# Shaping a minibinder against fatty acid-binding protein 1

Let's begin with a tyrosine, the only one in our site, offering both an aromatic ring and a hydroxyl. It sits on a helix of our target, fatty acid-binding protein 1 from Eumeta variegata, in a site that mixes oily and charged side chains.

Here is the target: MADFAGKLYKYDRSENIEAFLDSINVQGEARAGYINSRPDIKLVNNGDGSFTFDIILGERTISNTFKSGVEFDENMAGIMTTFTVESNKLVQVQKFPSGKVVTITREFSPTELKTVSTVEGWTGSATRYFKAA

And here is our first baseline, a 72-residue minibinder with three helices: MSKADAKELLELLEQGLEALINAPDDESFEKAVAELMHNVKEFIYDNPAFLVMANDFFKEVRKLYKERKAKQ

Backbone model:
């Protein structure tokens, strides 16, 4: 992960995101917002055993600071999330109160970032692609 | 998302709730939805935890709005 830490990855395209949104029952305004978003991504190694995951949308940056393998309540409403850093991969597992489990696997390379979203019990996957700036 | 970011999203949703529930007509309601969606969109991107939260919020608010109008 050290070689990719701090590098900006700019949004490129998505595949099969509508089916993913259906699998988690996201409709209406939230669905449209997600489909139309063009976020940029950065992962920062803080050097103290923690990481900061940045999502950049226009003028706003949304940051999540975590330690690999340590579960926390991500939305202050019972979504129990674990980020795991393995080599060039960042894996985010979200456990919903309903029992639904969403897994987002991010693979970083010198030239691109590939994000794959899956849902326990759903046979498909969705992908978002980003290019190194 | 940090605890600060989650709290900020919840505050934005709460601030918008009054305008949405008490909107006097459909035009005012849709304008308020668009404004709130603009304010919260940056939190819900590529993060199912917040995406589902926002989805459930707008779904419930539209339901309450329709119920209020049906009783007028």
């Amino acid at each position: 992960m050290a070689d990719f830490a701090g590098k900006l990855y700019k949004y490129d395209r998505s595949e099969n995101i509508e089916a993913f949104l259906d699998s988690i029952n996201v409709q209406g305004e939230a669905r449209a917002g997600y489909i139309n978003s063009r976020p940029d991504i950065k992962l920062v190694n803080n050097g103290d055993g923690s990481f900061t995951f940045d999502i950049i949308l226009g003028e706003r940056t949304i940051s999540n600071t975590f330690k690999s393998g340590v579960e926390f309540d991500e939305n202050m409403a019972g979504i129990m999330t674990t980020f795991t850093v393995e080599s060039n991969k960042l894996v985010q597992v979200q456990k919903f109160p309903s029992g639904k489990v969403v897994t987002i696997t991010r693979e970083f390379s010198p030239t691109e970032l590939k994000t794959v979203s899956t849902v326990e019990g759903w046979t498909g996957s969705a992908t978002r692609y980003f290019k190194a700036a | 998302m940090s605890k600060a970011d989650a709290k900020e999203l919840l505050e934005l949703l709460e601030q918008g709730l009054e305008a949405l529930i008490n909107a006097p007509d459909d035009e005012s309601f849709e304008k308020a939805v668009a404004e709130l969606m603009h304010n919260v969109k940056e939190f819900i991107y590529d993060n199912p935890a917040f995406l589902v939260m926002a989805n459930d919020f707008f779904k419930e608010v539209r339901k309450l709005y329709k119920e209020r109008k049906a009783k007028q």

Every structure and outcome we discuss is computed, and none is measured. Each mutant makes several replacements in the baseline, the best design so far, so the reasons we draw are inferences.

## The central loop and its flanking helices

We start with M37F, D46E and N55S, and the mutant is predicted to bind more tightly. In the binder's loop between helices 2 and 3, D46 hydrogen-bonds to that tyrosine, target Y34. The longer E46 instead forms a salt bridge with target R128 and lies against P39 and I55. Binder F37 adds target G33 to its helix contacts, while S55 keeps a hydrogen bond to the target backbone at Q27 but loses the one at N25. Glutamate's reach may help, though we cannot separate the replacements. All three carry forward.

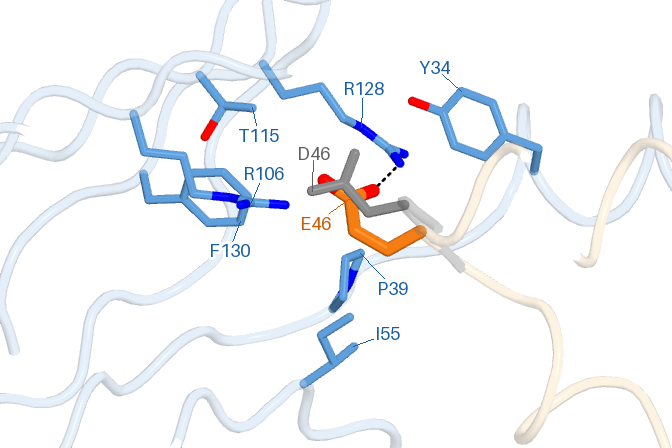
Binder D46E, with the old side chain gray, the new one orange, and target residues including Y34, P39 and R128 blue. Dashes in these pictures mark polar contacts in a single prediction; only those that persist from model to model count as bonds in the text.

Next come K3M, E42K and A49N, which are predicted to make binding far weaker. The mutant has no reliable pose, so we reason from the baseline. There, binder E42 pairs with target R60, which a lysine would probably repel. Binder A49 nestles against target I79 and F96, oily company for an amide.

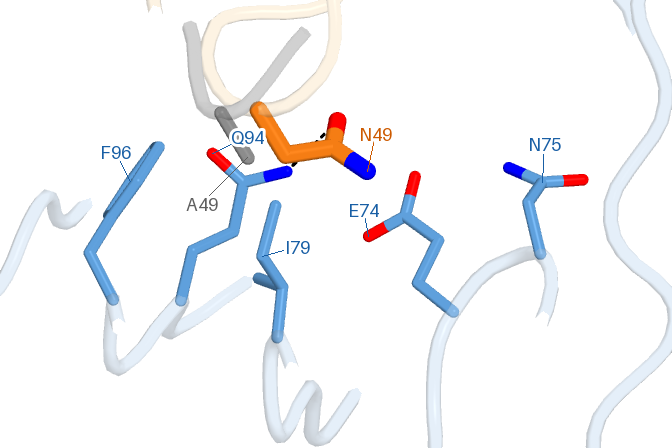
Binder A49N beside target I79, Q94 and F96.

With N47D, F50K and S55A, the design is predicted to bind more weakly. Binder N47 hydrogen-bonds to target E74 and Q94; aspartate keeps Q94 but puts a negative charge beside E74. Binder K50 gains a salt bridge to E74, while A55 loses the bond to target Q27. The new bridge apparently cannot cover the costs.

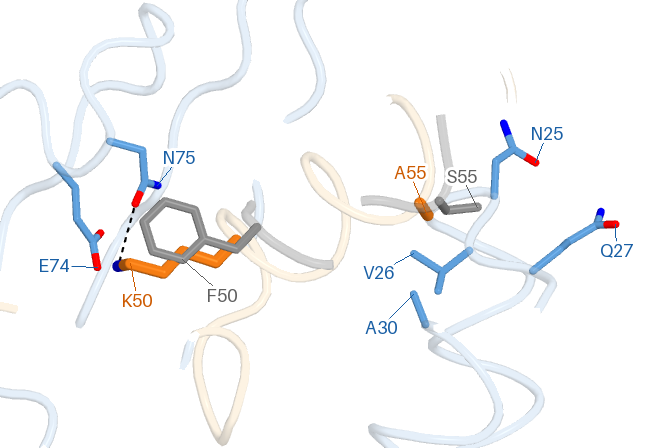
Binder S55A and F50K with target V26, Q27, E74 and N75.

Now take M1R, N47P and P48Q. This mutant is predicted to bind far more weakly, and its placement is uncertain. Proline cannot supply the side-chain hydrogen bonds of binder N47. Glutamine would bring a polar group to where binder P48 meets a hydrophobic patch, target F20, V102 and I104.

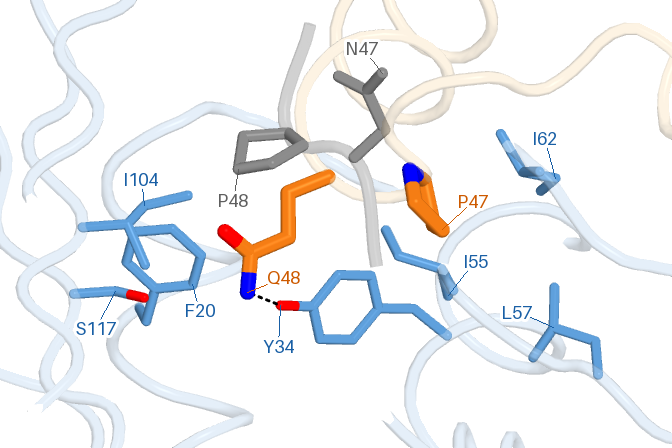
Binder P48Q and N47P among target F20, Y34, L57 and I104.

The mutant carrying L20V, Y45L and P48I is predicted to bind far more tightly. At the start of binder helix 3, I48 keeps target F20 and V102 and trades I104 for Y34. The smaller L45 retains target G33 but releases S37 and L57, and binder position 20 has no lasting contact either way. Elsewhere, binder E46 gains a hydrogen bond to target S37 and contact with L57. A branched hydrocarbon plausibly suits the oily patch, although P48I is never tested alone. This becomes our baseline.

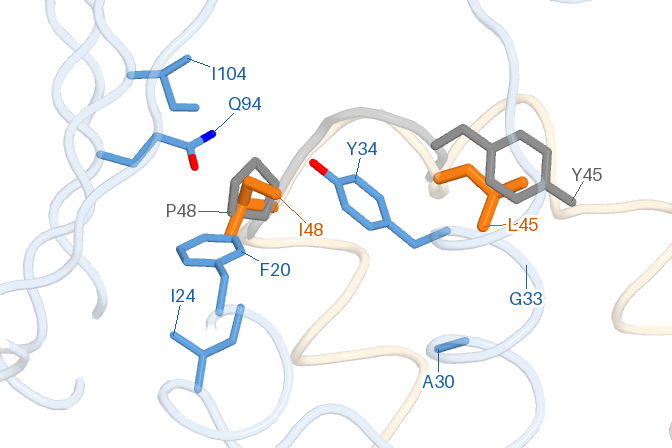
Binder P48I and Y45L with target F20, G33, Y34 and I104.

## Around the target's R60 strand

What about A6P, H38R and I44H? Together they are predicted to bind far more weakly. Binder P6 reaches target M76, H44 reaches target L57, R60 and I62, and R38 finds no steady partner. Meanwhile binder M1 loses its backbone hydrogen bonds to target S63 and N64, and binder E8 loses its salt bridge to R60. Proline may be disturbing helix 1, at a cost the added contacts do not repay.

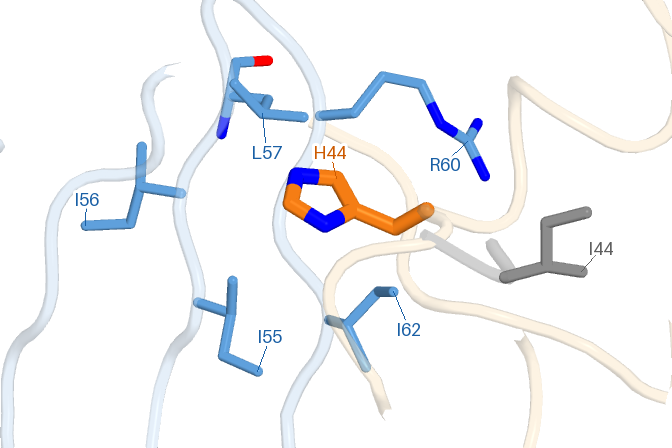
Binder I44H next to target L57, R60 and I62.

For M1Q, K3N and F43P, predicted binding is much weaker. The binder's N-terminus rearranges, with Q1 bonding to target T61 and N3 to target S63. Binder P43 still touches target R60 and I62, but its neighbor E42 loses the R60 salt bridge, and N47 loses its bond to target Q94. Proline may distort the end of helix 2 and the loop beyond.

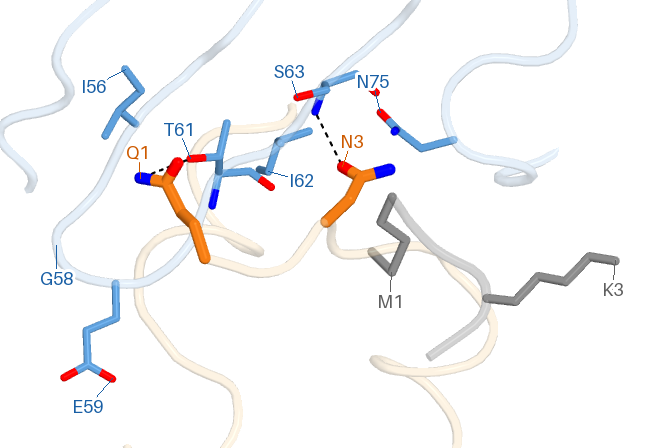
Binder M1Q and K3N near target T61, I62 and S63, with the old binder laid onto the new pose.

We turn to D5G, A49K and M53N, a mutant predicted to bind far more weakly. No convincing complex emerges. Glycine removes the binder D5 carboxylate that pairs with target R60, and lysine would crowd a charge against target I79 and F96. Binder M53 only grazes target A77, so it has little contact to lose.

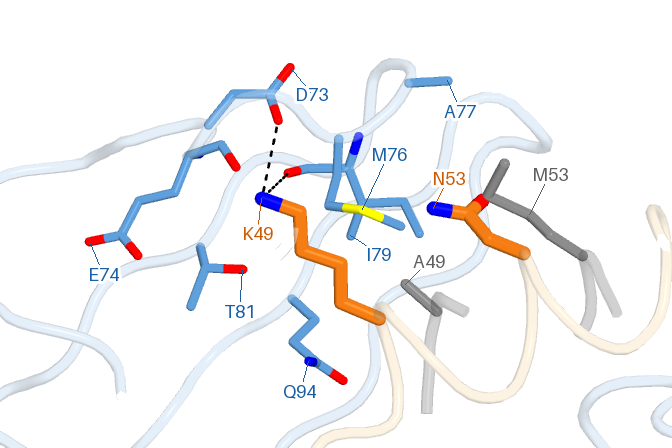
Binder A49K and M53N with target E74, A77 and I79.

Combine M1I, E8Q and F37N, and the design is predicted to bind much more weakly, with no dependable pose. Glutamine removes the charge that binder E8 offers target R60. Asparagine probably covers target E29, A30 and G33 less well than the F37 ring. Binder M1 bonds through its backbone, which leaves the effect of isoleucine unclear.

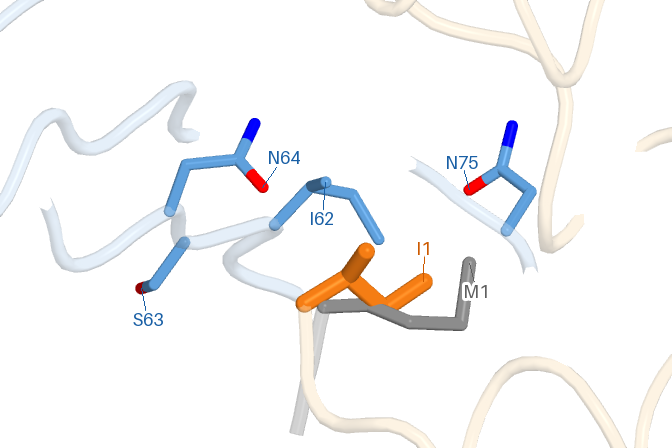
Binder M1I beside target I62, S63 and N64.

The replacements A6P, E35D and E42M give a mutant predicted to bind far more weakly. Binder M42 lies against target L57, R60 and I62 but cannot form a salt bridge. Binder P6 again meets target M76, and again the M1 backbone bonds disappear. Binder position 35 stays off the interface, so the lost charge and the proline are the likelier causes.

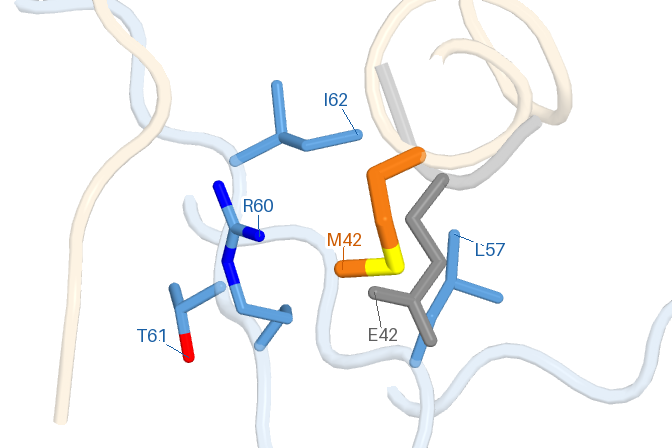
Binder E42M with target L57, R60 and I62.

## The hydrophobic patch at target F20

Consider E42W, I48K and S55D. The mutant is predicted to bind far more weakly and cannot be placed with confidence. Lysine would put a charge among target F20, Y34 and V102, where shedding its water should be costly. Tryptophan also gives up the pairing with target R60, and aspartate lacks the hydroxyl that binder S55 presents to the target backbone.

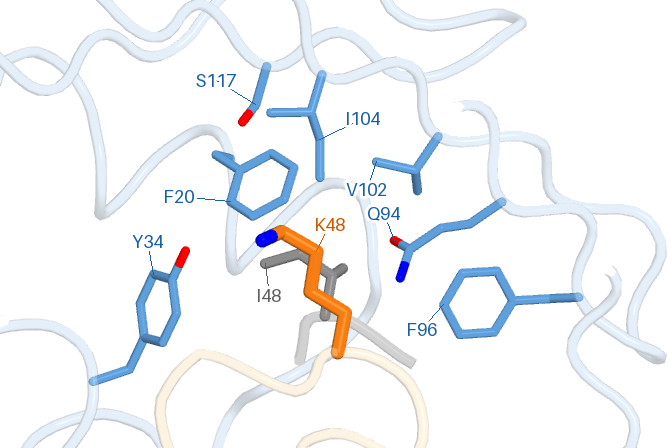
Binder I48K among target F20, Y34 and V102.

With S2A, I48T and V52K, we get much weaker predicted binding, and the pose shifts. Binder T48 leaves target F20, Y34 and V102 for F96, while K52 leaves target I24 and F96 for V26. Binder position 2 only brushes the target either way. Helix 3 seems to need its hydrophobic face to stay seated.

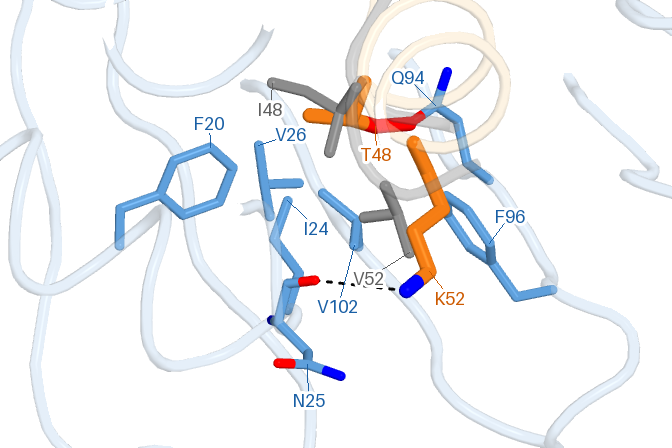
Binder I48T and V52K with target F20, I24, V26 and F96.

## Between the target's helices and strands

Now F37M, E46D and S55N restore three starting residues, and the mutant is predicted to bind far more weakly. Binder M37 keeps only target E29, while N55 regains the bond to target N25. Binder D46 bonds to target Y34 and loses S37, I55 and L57. Notice that it still pairs with target R128, so any advantage of glutamate probably involves more than charge.

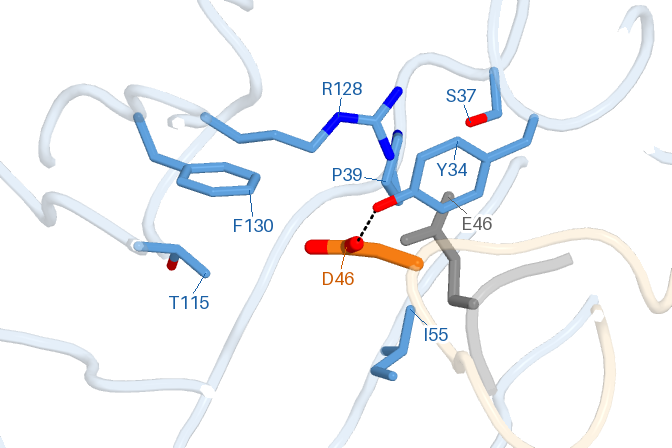
Binder E46D with target Y34, S37, P39 and R128.

A mutant with F37A, N39Y and E42Q is predicted to bind much more weakly. Binder A37 no longer reaches target A30 or G33. Binder Q42 touches target R60 without a salt bridge and loses L57, while Y39 makes no lasting contact. Less coverage of the target helix and the missing charge could both contribute.

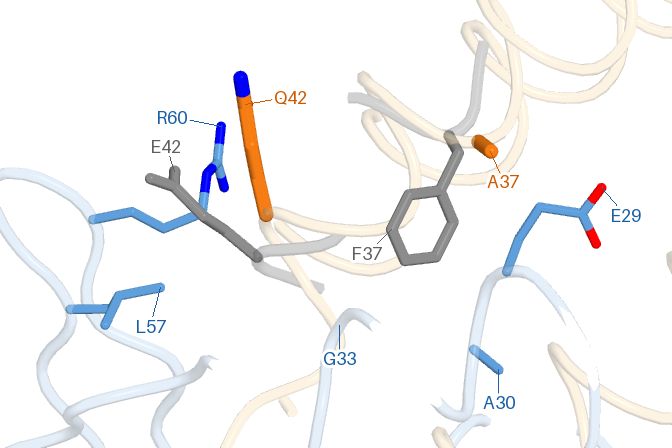
Binder E42Q and F37A with target E29, A30, G33 and R60.

For I48W, A49S and F58N, the prediction is far weaker binding, with no trustworthy structure to inspect. Tryptophan is hydrophobic but may be too bulky for the space binder I48 fills. Serine adds polarity beside target I79 and F96, and asparagine removes the binder F58 ring that rests on target E29.

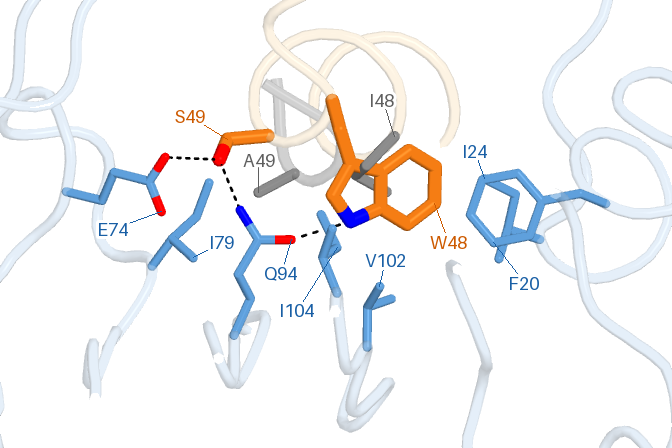
Binder I48W and A49S among target F20, I79 and V102.

Try L10W, E46L and S55L, and the mutant is predicted to bind far more weakly, without a settled pose. Binder L10 has no steady target contact, so contacts say little about that replacement. The new leucines cannot reproduce the polar bonds from binder E46 to target R128 and S37, or from binder S55 to target Q27.

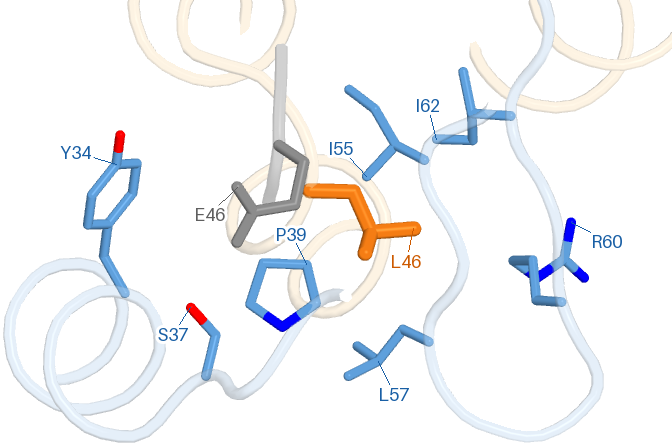
Binder E46L near target S37, P39, I55 and L57.

## The whole interface

Our best design carries L20V, M37F, Y45L, D46E, P48I and N55S, and it is predicted to bind far more tightly than the start, in a confidently modelled complex.

Here is its sequence: MSKADAKELLELLEQGLEAVINAPDDESFEKAVAELFHNVKEFILENIAFLVMASDFFKEVRKLYKERKAKQ

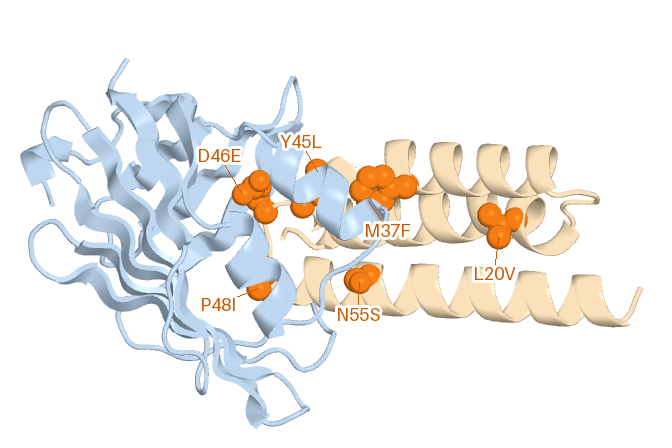
The whole final complex, with the target pale blue, the binder pale orange and side chains that differ from the start as orange spheres.

So what does this target want? Remembering that replacements always come in groups, we can say the predictions favor a hydrophobic face on binder helix 3: isoleucine at 48 against target F20, Y34 and V102, alanine at 49 and valine at 52. They also favor phenylalanine at binder 37, lying across the target helix.

Around these, they favor matched polar partners: binder E46 reaching target R128 and S37, neutral binder N47 beside target E74 and Q94, and binder S55 at the target's Q27 backbone. Acidic residues at binder 5, 8 and 42 complement target R60.

The predictions argue against polar or very bulky side chains on the hydrophobic face, against an acid beside target E74, against prolines at binder 6 or 43, and against removing the acids that face the target's arginines.